Side-chain changes in a nanobody against Helicobacter pylori ribonuclease 3

The site on the RNase III domain of Helicobacter pylori ribonuclease 3 posed a mixed chemical problem: covering hydrophobic helices while accommodating charged side chains and polar backbone nearby. All structures and binding outcomes here were computed, and none was measured experimentally.

Target sequence: YTTLEKALGYSFKDKRLLEQALTHKSCKLALNNERLEFLGDAVLGLVIGELLYHKFYQYDEGKLSKLRAAIVSAHGFTKLAKAIALQDYLRVSSSEEISKGREKPSILSSAFEALMAGVYLEAG

Starting nanobody: QLQLVESGGGLVQAGGSMRLSCAASRNILFSRMGWHRQAPGKQRELVAKIFFDVPTYADSVKGRFTISRDNTKNTVYLQMNSLKVEDTAVYYCAASFFAFGWRYWGQGTQVTVSS

Structure prediction before any mutation:
Amino acid sequence: YTTLEKALGYSFKDKRLLEQALTHKSCKLALNNERLEFLGDAVLGLVIGELLYHKFYQYDEGKLSKLRAAIVSAHGFTKLAKAIALQDYLRVSSSEEISKGREKPSILSSAFEALMAGVYLEAG
Amino acid sequence: QLQLVESGGGLVQAGGSMRLSCAASRNILFSRMGWHRQAPGKQRELVAKIFFDVPTYADSVKGRFTISRDNTKNTVYLQMNSLKVEDTAVYYCAASFFAFGWRYWGQGTQVTVSS
């Protein structure tokens, strides 16, 4: 995980949290990244909202909301996930490996959200 | 843990320019980065911040200062133009992962603007 943490710019104090963030539900494990994804969606929504508020200070609420929805998409988070090679660290089932689950936008974006939730829980 | 080291401060004449640098010990791609300053006897104040490619400036420096970042060098810059005596302060680099608070701080670099 050292290479991922260097690319992220954050080293987890509790590596179990990092492992949970990287664990797709297909693994059928007791802990997976779904609850972390739920939290990460909220955290990233706030972070992106603040970013857009400052960048597009001339836009009204409607334009800002539309733009946020487009960024908080599977495609947007997939690009950020690939920037840190997150696909290489995912834990997925054998079936998902065969179907190239590590490269699926939905799986990558969920793992990215979960990873950000993990950072938020430790670093706030 | 993230460590921040400022450089580039010194003495400069009013109207002059100066560039501060902040070297980060880790990747800053997902970090919010900022410059704060503290003049003698005053509270520390935010000068500029940047998250990804989006900068924000204090009114007192808008149009004169530019914050930028080089993620490949893990470095943040503050270009200060049209410097005024009131810009004299210790300048601190700061970082956080999210909007709430500034978690990591450098030691500061002195900027002195003479008339």

Numbering is sequential along each chain, not by an antibody scheme. Each variant carried one binder mutation and was compared with the reference, the best design up to that point.

Phe97→Leu changed a CDR3 residue that lay against target Tyr10 and Val119. Predicted binding was essentially unaffected. Leucine could not be placed reliably, leaving the result unexplained.

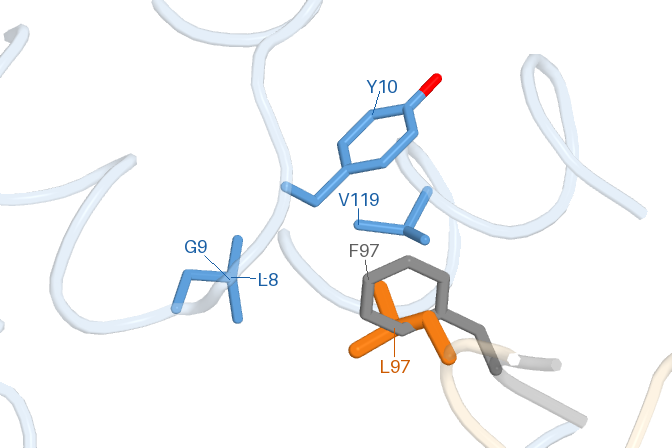
Phe97→Leu near target Tyr10 and Val119, with the old side chain gray, the new one orange and target residues blue. The close-ups each come from a single predicted structure, whose polar contacts are dashed; only those that persist from model to model count as bonds in the text.

Phe51→Val replaced a CDR2 ring touching target Val47 and Leu51. The variant was predicted to bind on par with the reference. Valine reached only target Leu51, and neighboring contacts rearranged, suggesting that the ring was dispensable.

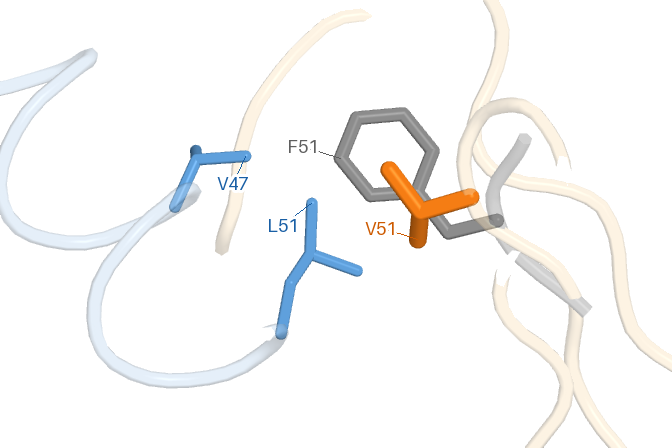
Phe51→Val with target Val47 and Leu51.

Ser31→Tyr altered a CDR1 residue with no persistent target contact. The effect on predicted binding was strongly favorable, and this variant became the reference. Tyrosine rested on target Gly9 and hydrogen-bonded to its backbone. Binder Arg26 also gained packing against target Gly9 and Tyr10, and binder Phe98 against target Leu44. Glycine leaves its backbone accessible, which probably suited a long, flat side chain tipped with a hydroxyl.

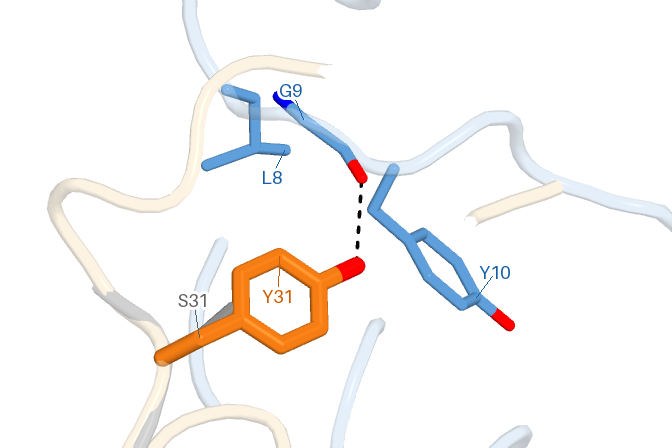
Ser31→Tyr with target Leu8, Gly9 and Tyr10.

Phe51→Leu exchanged the ring beside target Val47 and Leu51. In modelled binding, it was neither a gain nor a loss. Leucine retained target Leu51, which binder Phe52 now also touched, perhaps offsetting the missing Val47 contact.

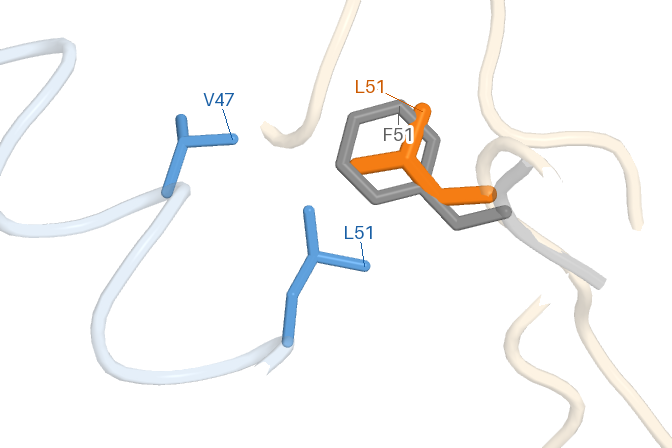
Phe51→Leu with target Val47 and Leu51.

Phe97→Ile replaced a ring that now contacted target Leu8, Tyr10, Met116 and Val119. Predicted binding suffered. Isoleucine kept only Tyr10 and Val119, and binder Arg26 lost its hydrogen bond to target Ser11. The ring may have mattered more in this reference than in the starting design, where leucine was tolerated, although isoleucine's different branching could also have contributed.

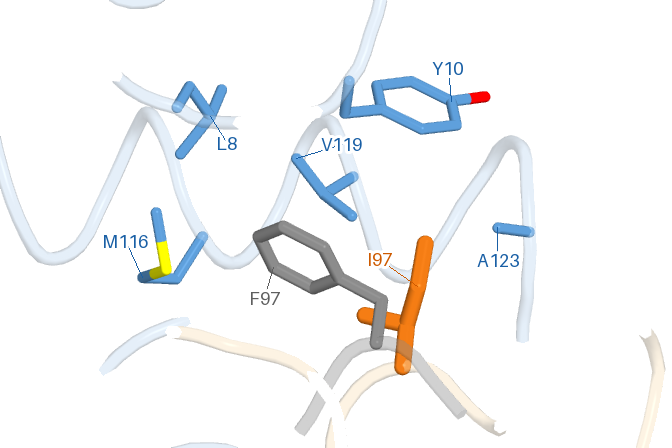
Phe97→Ile with target Leu8, Tyr10, Met116 and Val119.

Arg32→His changed a CDR1 residue salt-bridged to target Glu50. The variant was predicted to be a far poorer binder. Histidine's placement was uncertain; being shorter and mostly uncharged, it presumably could not reproduce the ion pair.

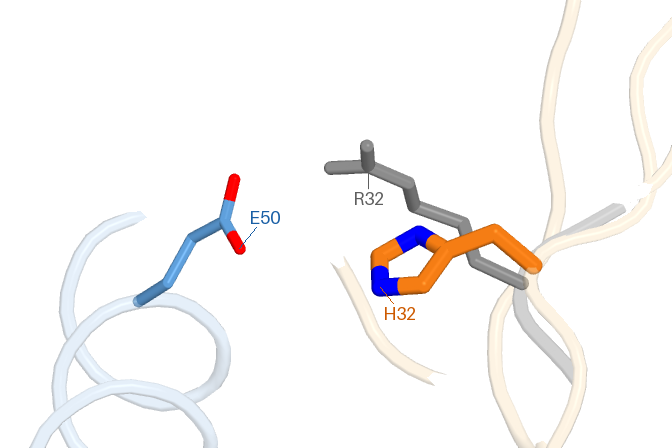
Arg32→His with target Glu50.

Phe30→Val replaced a CDR1 ring nestled among target Leu8, Leu80, Ile84 and Phe112. The computed effect on binding was severely detrimental. No dependable geometry emerged, but valine was probably too small to fill this hydrophobic pocket.

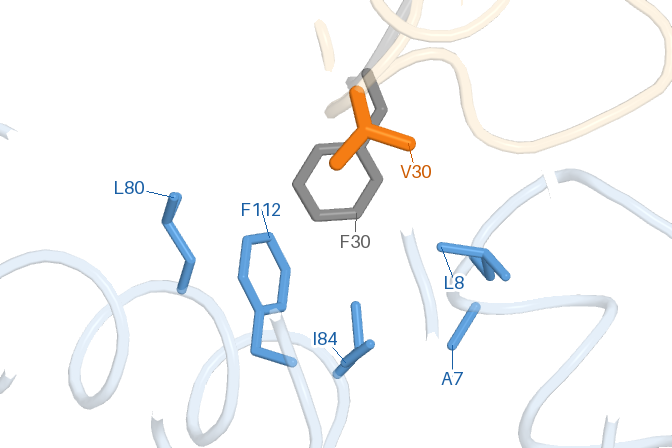
Phe30→Val with target Leu8, Leu80, Ile84 and Phe112.

Phe100→Leu altered a CDR3 residue spanning target Val43, Val119, Tyr120 and Gly124. For predicted binding, this was a step backward. Leucine touched only Tyr120, suggesting that the patch needed the ring's breadth.

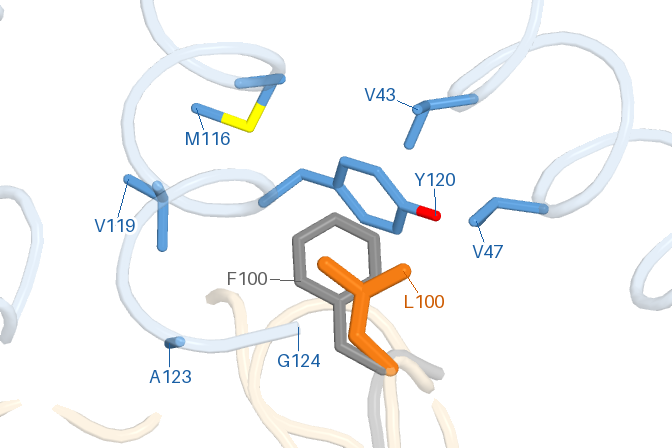
Phe100→Leu with target Val43, Val119, Tyr120 and Gly124.

Phe97→Pro substituted the ring contacting target Leu8, Tyr10, Met116 and Val119. Modelled binding weakened. Proline met only target Ala123, whose backbone lost its hydrogen bond with binder Arg103. Reduced packing, and possibly proline's constraint on the loop, could account for this.

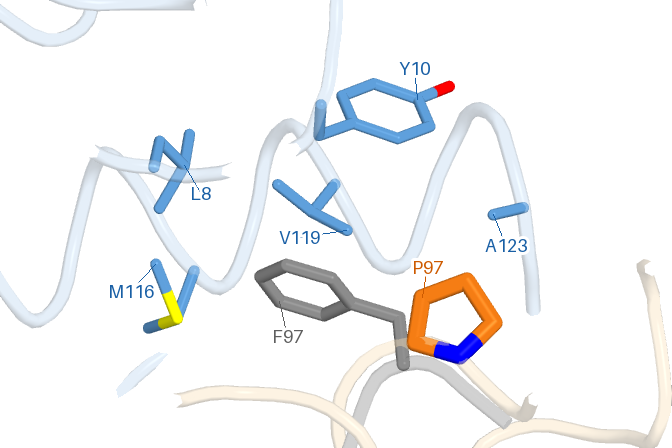
Phe97→Pro with target Tyr10, Val119 and Ala123.

Pro55→Ala changed a CDR2 residue that did not consistently touch the target. Binding was expected to roughly match the reference. Alanine likewise made no lasting contact, consistent with a peripheral position.

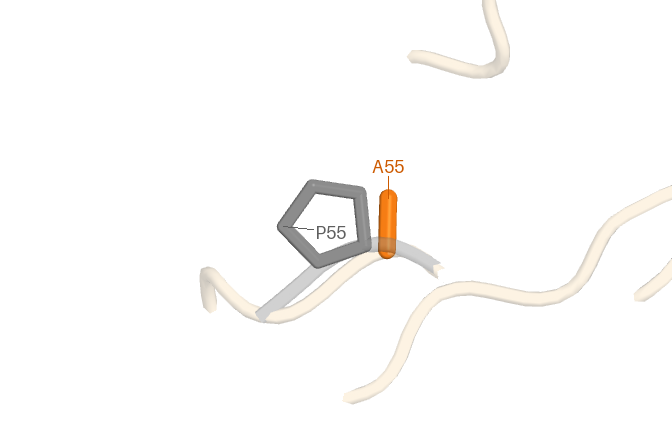
Pro55→Ala, with no target residue close enough to draw.

Val54→Met lengthened a CDR2 side chain lying against target Leu51, His54 and Lys55. The predicted effect on binding was neutral. Methionine kept Leu51 and Lys55, while binder Asp53 lost its salt bridge to the latter. Neither that bridge nor the contact with target His54 appeared essential.

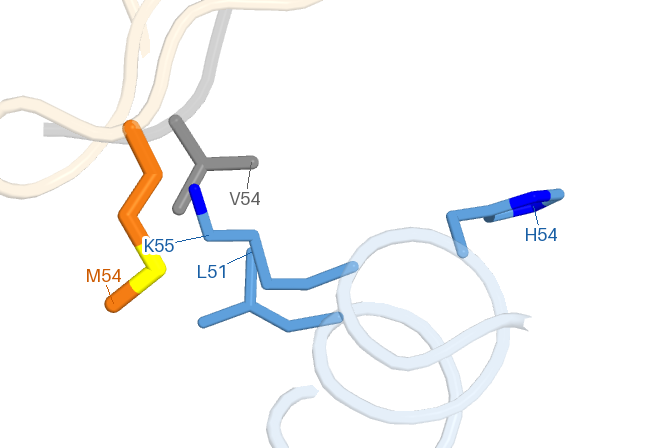
Val54→Met with target Leu51, His54 and Lys55.

Phe98→Leu replaced a CDR3 ring touching target Leu44, Val47, Phe112 and Met116. In predicted binding, it was a slight improvement and was carried forward. Leucine retained only Val47 and Met116, so the contacts did not explain the gain.

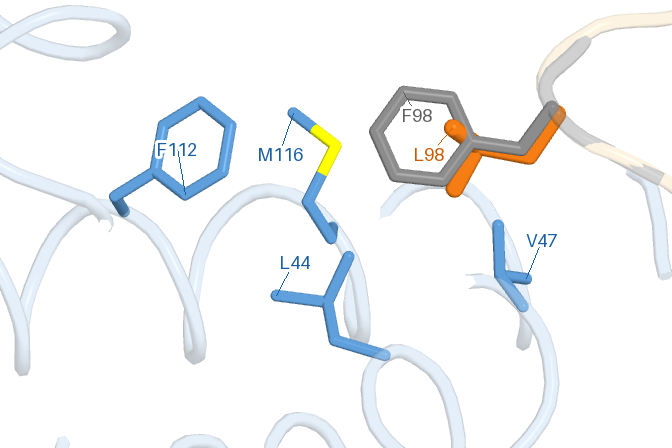
Phe98→Leu with target Leu44, Val47, Phe112 and Met116.

Tyr31→Ser reverted the residue that packed against and hydrogen-bonded to target Gly9. Predicted binding suffered greatly. Serine made no stable contact, and binder Arg26 lost its packing against target Gly9 and Tyr10 and its hydrogen bond to the target Glu5 backbone. Tyrosine thus seemed to help position its CDR1 neighbor.

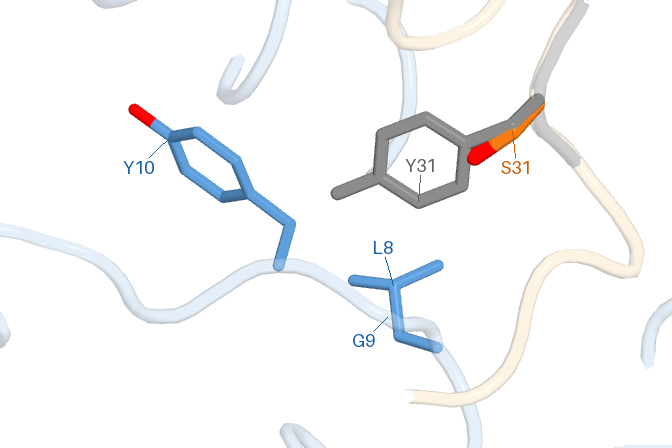
Tyr31→Ser with target Leu8, Gly9 and Tyr10.

Phe51→Leu again replaced the ring on target Val47 and Leu51, now in a binder carrying Leu98. The variant was predicted to bind slightly better and became the reference. As before, leucine kept target Leu51 and binder Phe52 joined it there. Since similar contacts had accompanied a neutral result earlier, the benefit appeared marginal or dependent on context.

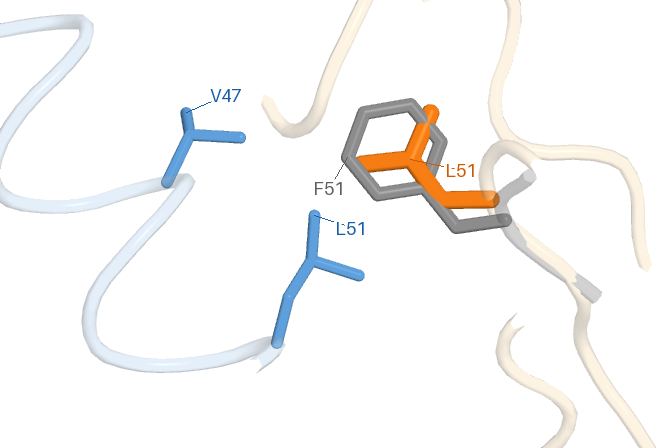
Phe51→Leu with target Val47 and Leu51.

Tyr31→Ser, repeated in this new reference, removed the ring at target Gly9. Its effect on computed binding was detrimental. Serine again failed to engage, and binder Arg26 lost packing against target Gly9 and Tyr10. That arginine also traded its hydrogen bond with target Ser11 for one with the Gly9 backbone, apparently insufficient compensation.

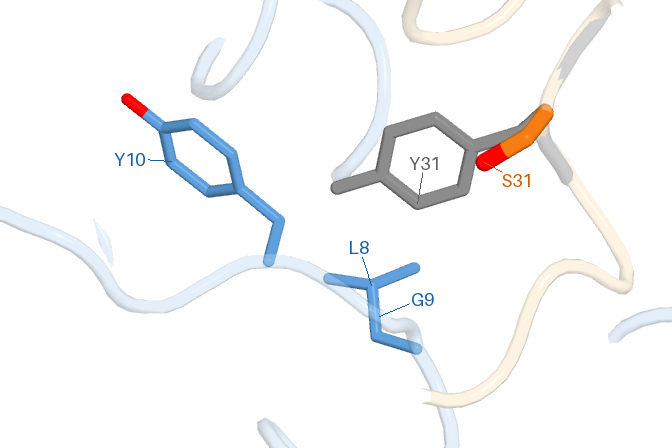
Tyr31→Ser with target Leu8, Gly9 and Tyr10.

Asn27→His changed a CDR1 residue that leaned on target Ala7 and hydrogen-bonded to its backbone. Predicted binding showed neither gain nor loss. Histidine preserved the hydrogen bond without the packing, suggesting that either polar side chain could serve.

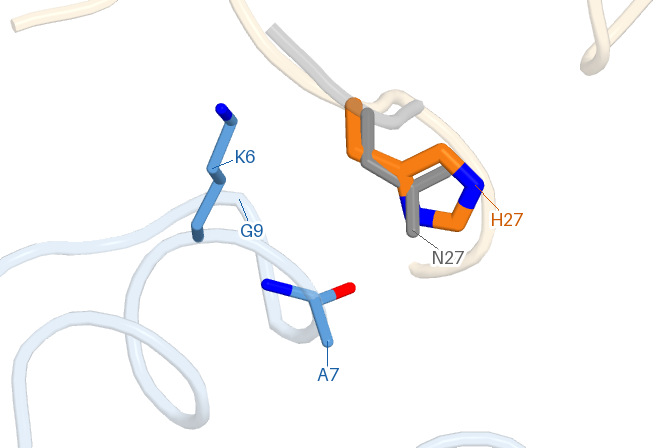
Asn27→His with target Lys6, Ala7 and Gly9.

Tyr31→Asn put a short amide in place of the ring on target Gly9. Modelled binding fell sharply. Asparagine found no lasting partner, binder Arg26 lost contact with target Tyr10 and Ser11, and binder Arg32 lost its bridge to target Glu50. As with serine, polarity without tyrosine's reach and surface seemed inadequate.

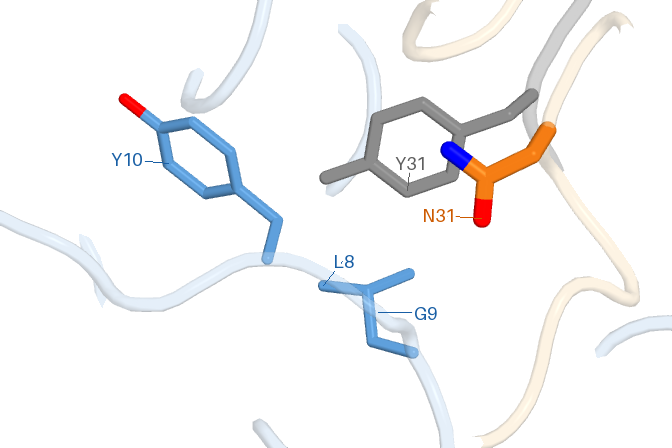
Tyr31→Asn with target Leu8, Gly9 and Tyr10.

Thr56→Leu altered a CDR2 residue resting against target His54. The variant was predicted to bind about as well as the reference, which was retained. Leucine kept that contact, although binder Arg32 and Lys49 lost their bridges to target Glu50. The contacts did not explain this tolerance, which suggested that the cost of Arg32→His involved more than a missing salt bridge.

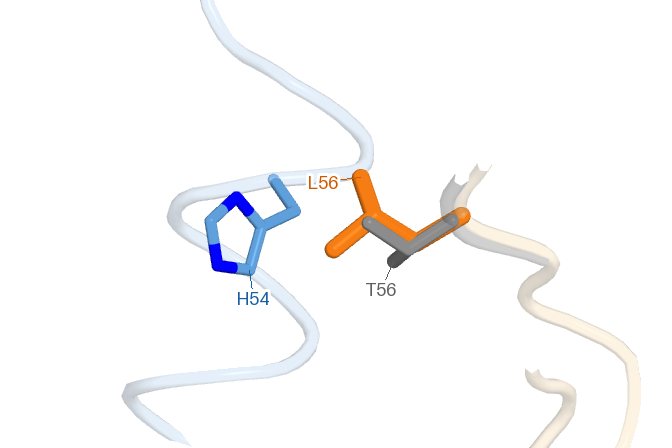
Thr56→Leu with target His54.

The best design overall combined Ser31→Tyr, Phe51→Leu and Phe98→Leu. It was predicted to bind far better than the starting nanobody, with moderate confidence in the modelled interface.

Final nanobody: QLQLVESGGGLVQAGGSMRLSCAASRNILFYRMGWHRQAPGKQRELVAKILFDVPTYADSVKGRFTISRDNTKNTVYLQMNSLKVEDTAVYYCAASFLAFGWRYWGQGTQVTVSS

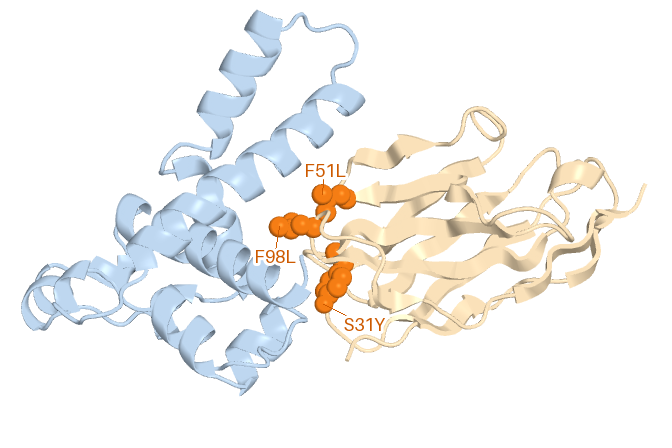
The final complex, with the target pale blue, the binder pale orange and side chains differing from the start as orange spheres.

Overall, the predictions favored tyrosine at binder position 31, against the backbone of target Gly9 and supported by binder Arg26. They favored phenylalanine at binder positions 30, 97 and 100 to cover hydrophobic patches, and arginine at 32 facing target Glu50. Leucine sufficed at binder positions 51 and 98, with at most a slight advantage, while positions 27, 54, 55 and 56 tolerated the mutations tried. The changes to avoid, by these predictions, were short polar residues at 31, histidine at 32, and smaller aliphatic replacements for the rings at 30, 100 and, with Tyr31 present, 97.